User: I have an 82-residue designed minibinder against a phage tail assembly protein from Paracoccaceae, and I want to learn what makes it better.
Target sequence: MFKLKKNATFLHDVPVQWPVDEIDGKGGFEEVTLKTRYRVLDAETLRMHDDLMSEHGQNAFLRAAIVGFPAVVDDDGQPVPDDDALFDRILGLTFCRVPLLRTYQAAMTGARAKN
Starting binder sequence: MSEAVRRFFRELVERFEDEESEFDDDFERRIRDFARRHGIDLEELAKEVKEFIKGQGPFVRLLFQLAFYLAFLEERRRRRRR

The two are predicted to dock like this:
Amino acid sequence: MFKLKKNATFLHDVPVQWPVDEIDGKGGFEEVTLKTRYRVLDAETLRMHDDLMSEHGQNAFLRAAIVGFPAVVDDDGQPVPDDDALFDRILGLTFCRVPLLRTYQAAMTGARAKN
Amino acid sequence: MSEAVRRFFRELVERFEDEESEFDDDFERRIRDFARRHGIDLEELAKEVKEFIKGQGPFVRLLFQLAFYLAFLEERRRRRRR
Repeated sequence: MFKLKKNATFLHDVPVQWPVDEIDGKGGFEEVTLKTRYRVLDAETLRMHDDLMSEHGQNAFLRAAIVGFPAVVDDDGQPVPDDDALFDRILGLTFCRVPLLRTYQAAMTGARAKN
Repeated sequence: MSEAVRRFFRELVERFEDEESEFDDDFERRIRDFARRHGIDLEELAKEVKEFIKGQGPFVRLLFQLAFYLAFLEERRRRRRR
């Protein structure tokens, strides 16, 4: 039996460049993976988000496109609850926002190319 | 919008579509290079792209807006290091 899912989701690994200590005026990054559960947004919803050149518009889009982050751990290696507080904390990090946007676009365009 | 700008935007769309919808991480660099070569203010180019993308699909609209945001971010970084 075929069922049309209105709120389909998918998991995708997001490569994030996490800042490390600056040495001699040169900042560095360490690549870490942020496993993200995205929502399949339809074309109408995607077109409604037309302020993606601003951080405000990007945050609004990601709040629509992301369900959560199910694999986050703290400094002690303990699982962090995948709740609204974690979600807000991740979206507040500028170096996470751009990778989250790039990965969503790549995943959604790759999914259409695969069928 | 000048013909050069319109042709540039069309070429970016064709590149995106010819690569079967794969994301192209070079778009922000191409935008910055085009603006520099033609002496066009990046903010003015962004206004022109807003009109251009009204006739495009949602992923092309997302692509251009993200590319311009990244271009602005890189320009802010260069100003800070002066």
Where on the target does it sit?

Reply: It sits on a mostly helical surface. Target Leu46, Phe61, Val98, Leu101 and Met108 offer greasy contacts, Arg47, Arg97 and Arg102 bring positive charge, and a loop runs through Asp50, Asp51, Leu52 and Met53. The binder's helix 4 covers most of this, from Pro58 to Leu70. Helix 3 adds Ala46 and Lys50 against Met53, while Phe23 and Asp25 on helix 2 meet Arg102. The structures are computed models, and every shift in binding below is predicted, not measured; whether any of these designs really binds is unknown.

User: Let's start on helix 1. What happens to binding if we go with F16L?

Reply: It gets much weaker, by prediction, so the parent stays. In the parent, Phe16 only grazes target Gln105; in the mutant, the model no longer settles on a definite interface. Leu is smaller and not aromatic, but so slight a contact doesn't explain so large a loss. Phe16 may matter more to the binder's own packing.

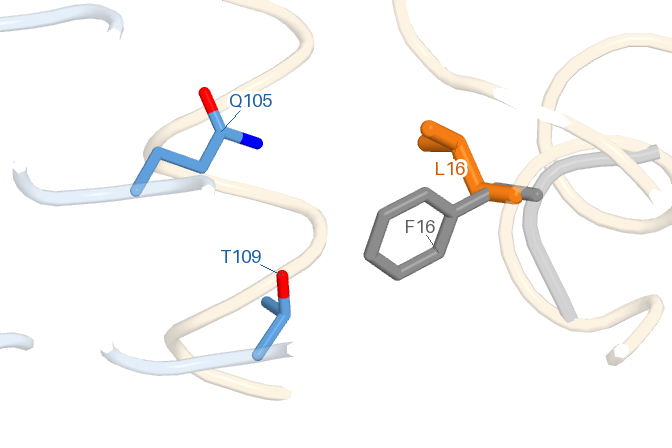
Binder mutation F16L near target Gln105 and Thr109, modelled on the parent's pose, with the old side chain gray, the new one orange and the target residues blue. The close-ups each come from a single predicted structure, whose polar contacts are dashed; a bond that most other predictions lack is treated as absent in the text.

User: Would you expect F23V, K54Y, F59I and Q65L together to destabilise the binder–target complex?

Reply: Yes, the complex is predicted to be strongly destabilised, and the parent is kept. Phe59 lies against target Leu46, Met108 and Thr109, Phe23 against Gln105 and Arg102, and Gln65 hydrogen-bonds to the backbone of Leu52. Lys54 has no steady contact. The mutant has no reliable interface to compare. Losing two aromatic rings and a polar side chain may all contribute, but the four mutations can't be separated.

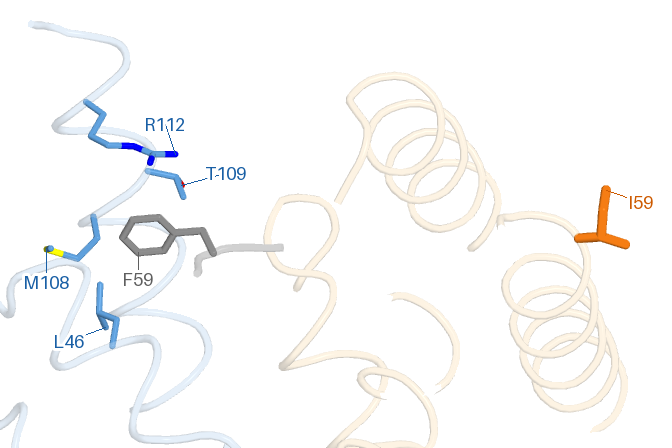
Binder mutation F59I near target Leu46, Met108, Thr109 and Arg112, modelled on the parent's pose.

User: How would binding to the target shift if the binder took on S21G, F23V, D24L and L62M?

Reply: It would probably strengthen, and this mutant becomes the parent. Val23 loses Phe23's contacts with target Arg102 and Gln105, and Gly21 loses a faint touch on Arg112. In exchange, Leu24 now lies against Arg102, where Asp24 reached nothing. Met62 keeps Leu62's contacts with Leu52 and Gln105 and adds Phe61, perhaps because its side chain is longer and more flexible. Phe16 also gains Thr109. Which mutation earns the improvement is unclear.

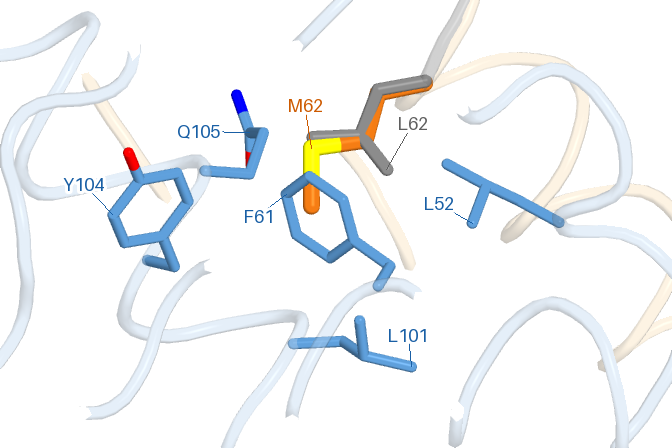
Binder mutation L62M near target Leu52, Phe61, Leu101, Tyr104 and Gln105.

User: Next door on helix 4, would L63V disrupt binding to the target?

Reply: No, it's predicted to enhance binding, and Val63 joins the parent. Leu63 only brushes target Gln105, whereas Val63 makes a fuller contact with it. This is a single mutation, so the gain is its own: the smaller, branched side chain seems to fit better beside Gln105.

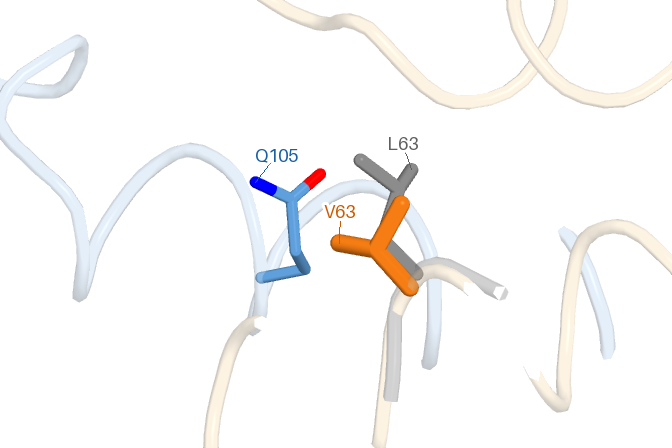
Binder mutation L63V near target Gln105.

User: Can you tell me whether L24Y, R61S, F68I and Y69K improve or worsen binding to the target?

Reply: They worsen it, by a large predicted margin, so the parent is unchanged. Its Tyr69 touches target Met53, Gln58 and Val98 and hydrogen-bonds to Glu55 and Arg97. Phe68 covers Met53, Arg61 pairs with the opposite charge of Asp50, and Leu24 rests on Arg102. In the mutant, the modelled interface falls apart. Y69K swaps an aromatic ring for a positive charge near Arg97, and R61S deletes a charge facing Asp50. Either could hurt, though neither is tested alone.

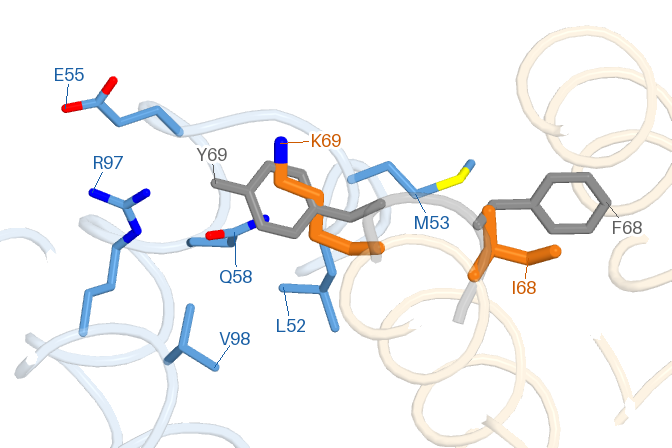
Binder mutations Y69K and F68I near target Leu52, Met53, Glu55, Gln58, Arg97 and Val98.

User: Is the P58E mutant an improvement over the parent for binding the target?

Reply: No, it's predicted to be on par, and the parent keeps Pro58. Pro58 sits against target Leu46 at the start of helix 4. Glu58 still does, and also reaches Ala43 and Arg47. A negative side chain should be comfortable near Arg47, but the extra contacts bring no predicted gain.

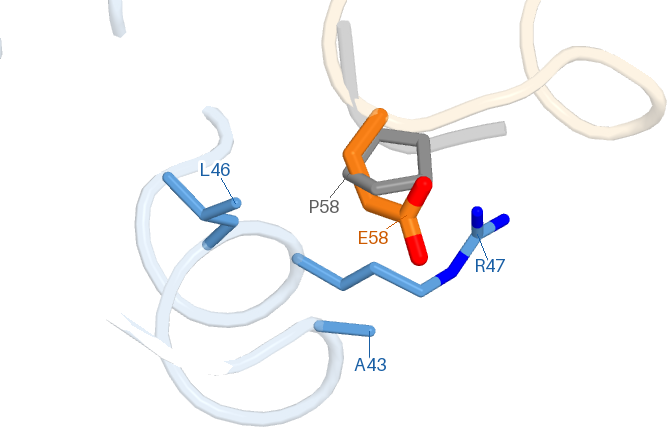
Binder mutation P58E near target Ala43, Leu46 and Arg47.

User: What happens to binding if we go with D25Y, Q65E and R82Q?

Reply: It improves, by prediction, and the parent now carries all three. That isn't obvious from the contacts. Asp25 gives up its salt bridge with target Arg102, and Tyr25 only skims Arg102 and Val98. Glu65 keeps what Gln65 had: a hydrogen bond to the backbone of Leu52, plus contact with Leu52 and Met53. Position 82, at the tail, touches nothing. Lys50 gains a hydrogen bond to the backbone of Asp50, while Phe16 loses Thr109. The Lys50 bond may help, but no single mutation can be credited.

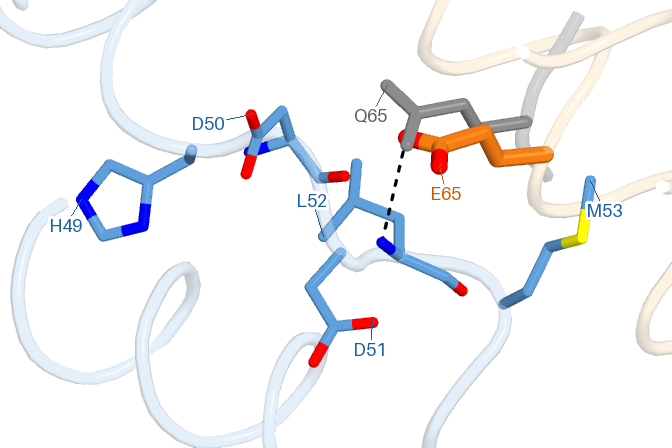
Binder mutation Q65E near target His49, Asp50, Asp51, Leu52 and Met53.

User: Would you expect E22Q, Y25E, R61Y and E65W to destabilise the binder–target complex?

Reply: Yes, strongly, according to the prediction, so the parent stands. Its Glu22 forms a salt bridge with target Arg102, Arg61 hydrogen-bonds to the backbone of Arg47, and Glu65 does the same to Leu52. Tyr25 contributes little. The mutant shows no dependable interface. E22Q removes the charge that pairs with Arg102, and E65W puts a bulky ring where a compact polar group sat. Both are plausible causes, but the mutations come as a set.

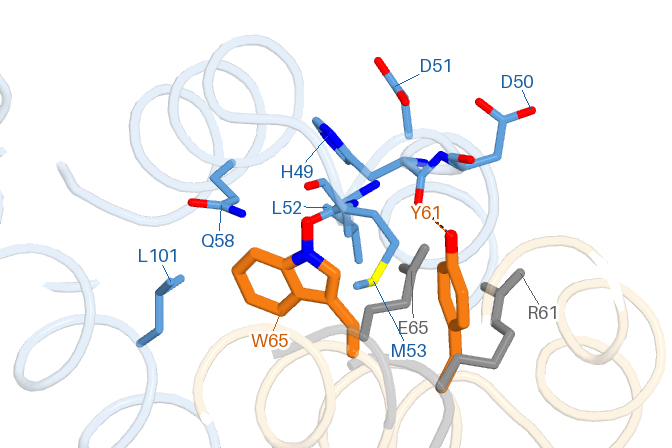
Binder mutations R61Y and E65W near target His49, Asp50, Asp51, Leu52, Met53, Gln58 and Leu101.

User: How would binding to the target shift if the binder took on D18E, E22D and L24G?

Reply: It would likely weaken, so the parent remains. Position 18 is away from the target either way. Asp22 loses both the salt bridge and the contact Glu22 makes with target Arg102, and Gly24 hardly reaches the Arg102 that Leu24 covers. Having no side chain, Gly24 can offer little there, though E22D may share the blame.

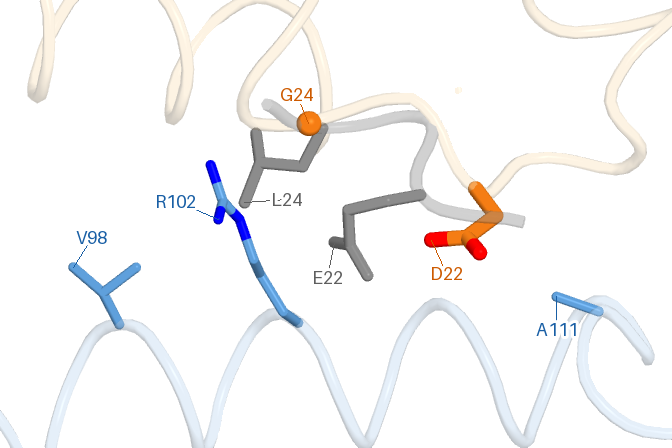
Binder mutations E22D and L24G near target Val98, Arg102 and Ala111.

User: Would E65Q, on its own, disrupt binding to the target?

Reply: No, predicted binding looks undisturbed, and the parent keeps Glu65. Gln65 still hydrogen-bonds to the backbone of target Leu52, still touches Leu52 and Met53, and adds a hydrogen bond to Asp50. Around it, Arg61 trades its bond to the Arg47 backbone for a salt bridge with Asp50, and Lys50 drops its bond to the Asp50 backbone. The polar contacts seem to rearrange and balance out.

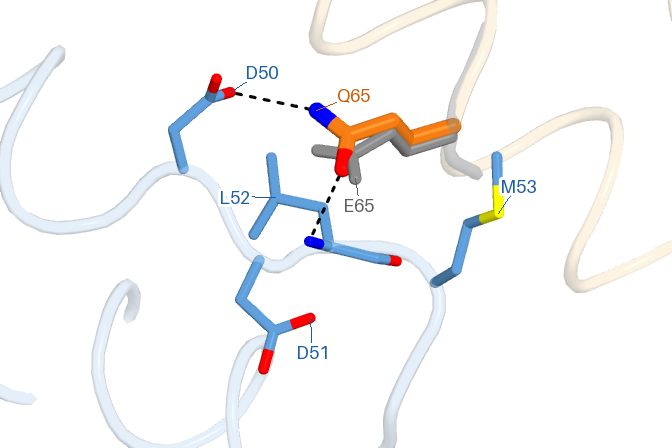
Binder mutation E65Q near target Asp50, Asp51, Leu52 and Met53.

User: Can you tell me whether R37K improves or worsens binding to the target?

Reply: Neither; it's predicted to be neutral, and the parent is kept. Position 37 on helix 2 has no steady target contact before or after, and Lys preserves the positive charge.

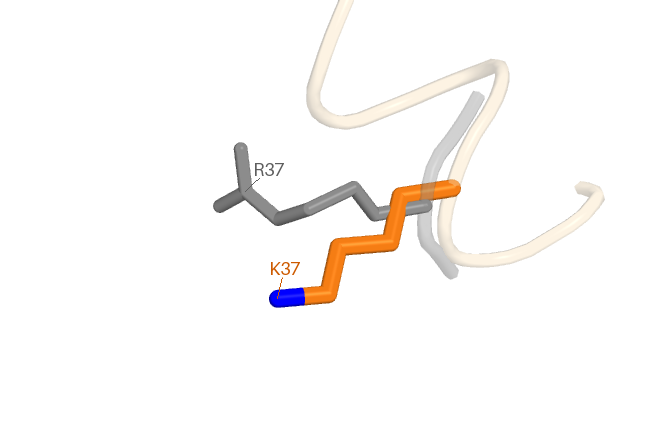
Binder mutation R37K, with no target residue close enough to be drawn.

User: Is the D18E, E22D and G55D mutant an improvement over the parent for binding the target?

Reply: No, it's predicted to be level with the parent, which stays. Positions 18 and 55 don't touch the target. Asp22 holds the salt bridge with target Arg102 this time, though it loses Glu22's closer packing. Asp keeps the negative charge, which may be what counts. With Leu24 intact here, suspicion for the earlier loss leans towards L24G, without proving it.

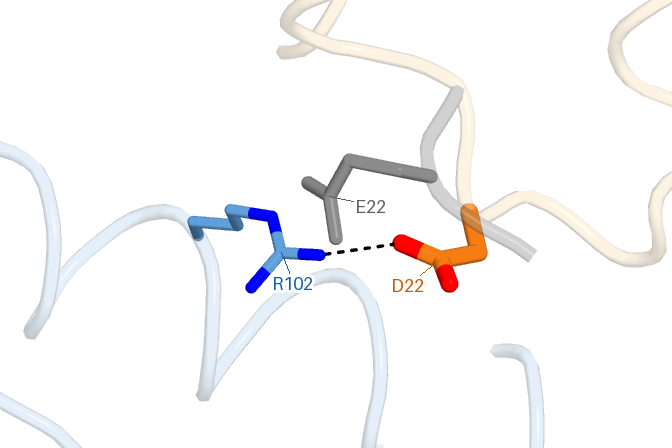
Binder mutation E22D near target Arg102.

User: What happens to binding if we go with E19G?

Reply: Nothing much; it's predicted to be roughly unchanged, and the parent stays. Glu19 lies in the loop after helix 1 and has no steady target contact. Neither does Gly19, so little is at stake at the interface.

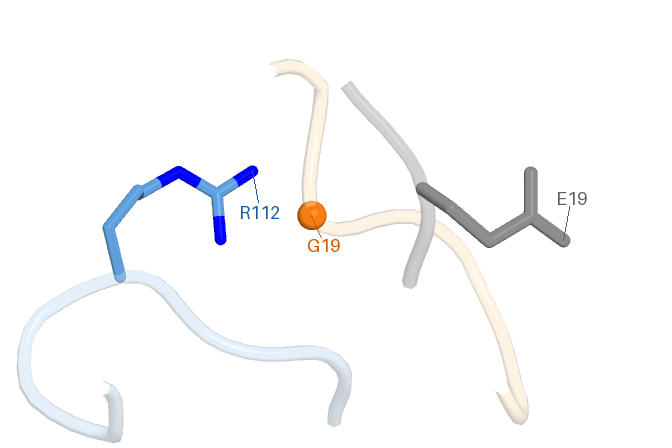
Binder mutation E19G near target Arg112.

User: Would you expect K50L to destabilise the binder–target complex?

Reply: Yes, the complex is likely destabilised, so Lys50 stays in the parent. Lys50 both touches target Met53 and hydrogen-bonds to the backbone of Asp50. Leu50 keeps the first and can't make the second. Phe72 picks up Met53, but that evidently doesn't compensate. As a single mutation, this points to the value of a polar, positive side chain beside the Asp50 loop.

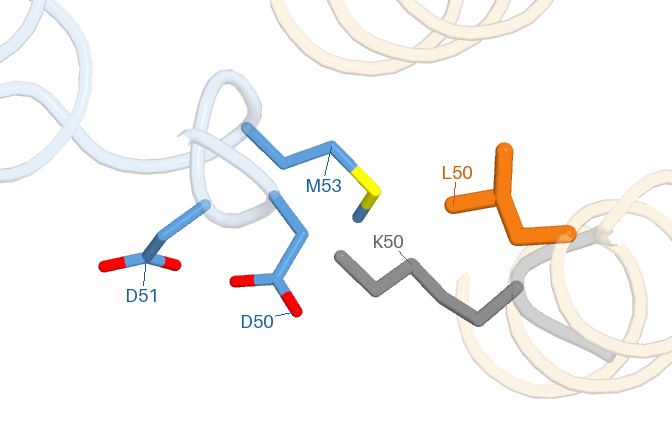
Binder mutation K50L near target Asp50, Asp51 and Met53.

User: How would binding to the target shift if the binder took on F16H, Y25P, F52Y and E65L?

Reply: It would probably weaken a great deal, and the parent holds. The binder shifts on the target. Leu65 touches Asp50, Leu52 and Met53 but loses the hydrogen bond to the Leu52 backbone, which a purely greasy side chain can't make. His16 and Pro25 lose their predecessors' light touches, and position 52 has no steady contact either way. Lys50 loses its bond to Asp50, and Phe59 loses Tyr104 and Gln105. Leu24 gains Gln105 and Pro58 gains Ala43, but Arg61 ends up near the like charge of Arg47. The cause can't be pinned on one mutation.

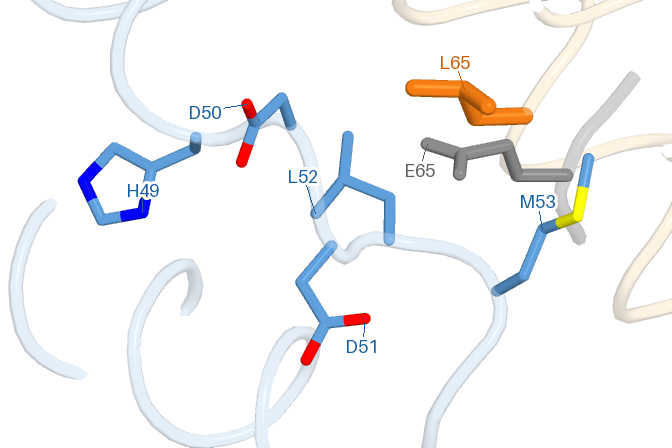
Binder mutation E65L near target His49, Asp50, Asp51, Leu52 and Met53.

User: Would E22D, E65Q and F72V disrupt binding to the target?

Reply: No, predicted binding looks about the same, and the parent is retained. Asp22 keeps both the salt bridge and the packing with target Arg102. Gln65 again bonds to Asp50 and the Leu52 backbone, and Arg61 again swaps the Arg47 backbone for a salt bridge with Asp50. Ala46 loses Met53 and Lys50 loses its Asp50 bond, while position 72 has no steady contact in either version. Gains and losses appear to cancel.

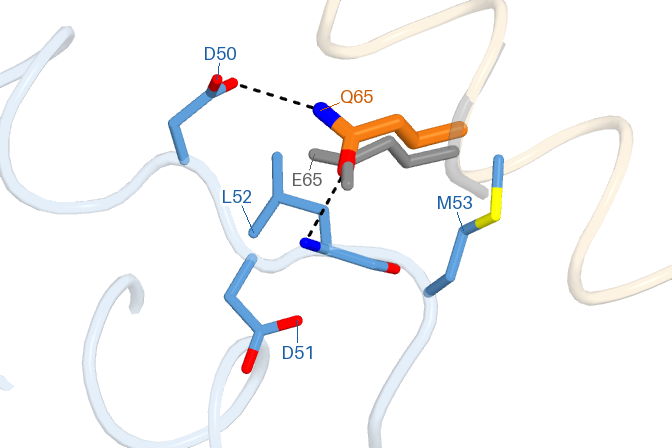
Binder mutation E65Q near target Asp50, Asp51, Leu52 and Met53.

User: So which design comes out on top?

Reply: The current parent, which combines S21G, F23V, D24L and L62M, then L63V, then D25Y, Q65E and R82Q. It's predicted to bind far better than the starting design.
Final binder sequence: MSEAVRRFFRELVERFEDEEGEVLYDFERRIRDFARRHGIDLEELAKEVKEFIKGQGPFVRMVFELAFYLAFLEERRRRRRQ

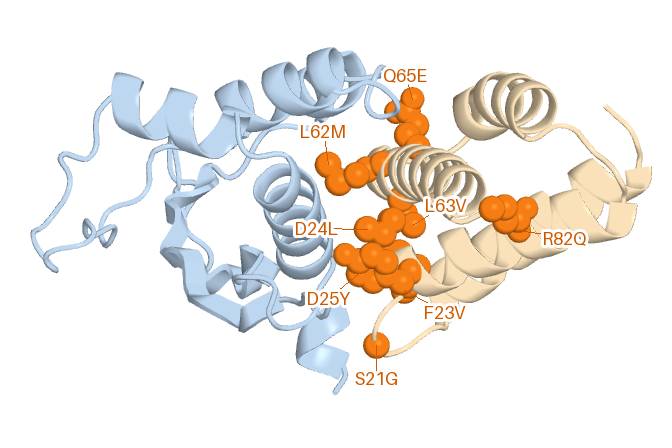
The whole final complex, with the target pale blue, the binder pale orange and the side chains that differ from the start as orange spheres.

User: What does this target want from a binder, then?

Reply: The predictions favor a helix 4 that is greasy with well-placed polar groups. Phe59 covers Leu46, Tyr104, Gln105, Met108 and Thr109, while Phe68 and Tyr69 cover Met53 and its neighbours. Keeping these aromatic looks wise, though their replacements were only tried in groups. Val63 beats Leu63 beside Gln105, and that result stands alone. Met62 also fits, but it arrived with other mutations.

Near the Asp50–Met53 loop, keep Lys50, since Leu50 alone costs binding. At position 65, Glu and Gln are predicted to serve equally well; Leu and Trp appear only in mutants that do much worse. Arg61 suits the acidic loop and the Arg47 backbone, though its replacements too were tested only in groups.

Facing Arg102, an acidic residue at 22 and Leu24 look like a good pair, with Gly24 a likely weak choice. Keep Phe16 as well: F16L alone is predicted to be very costly, even though Phe16 scarcely meets the target. By contrast, Pro58 tolerates Glu, and R37K and E19G, both away from the interface, change little.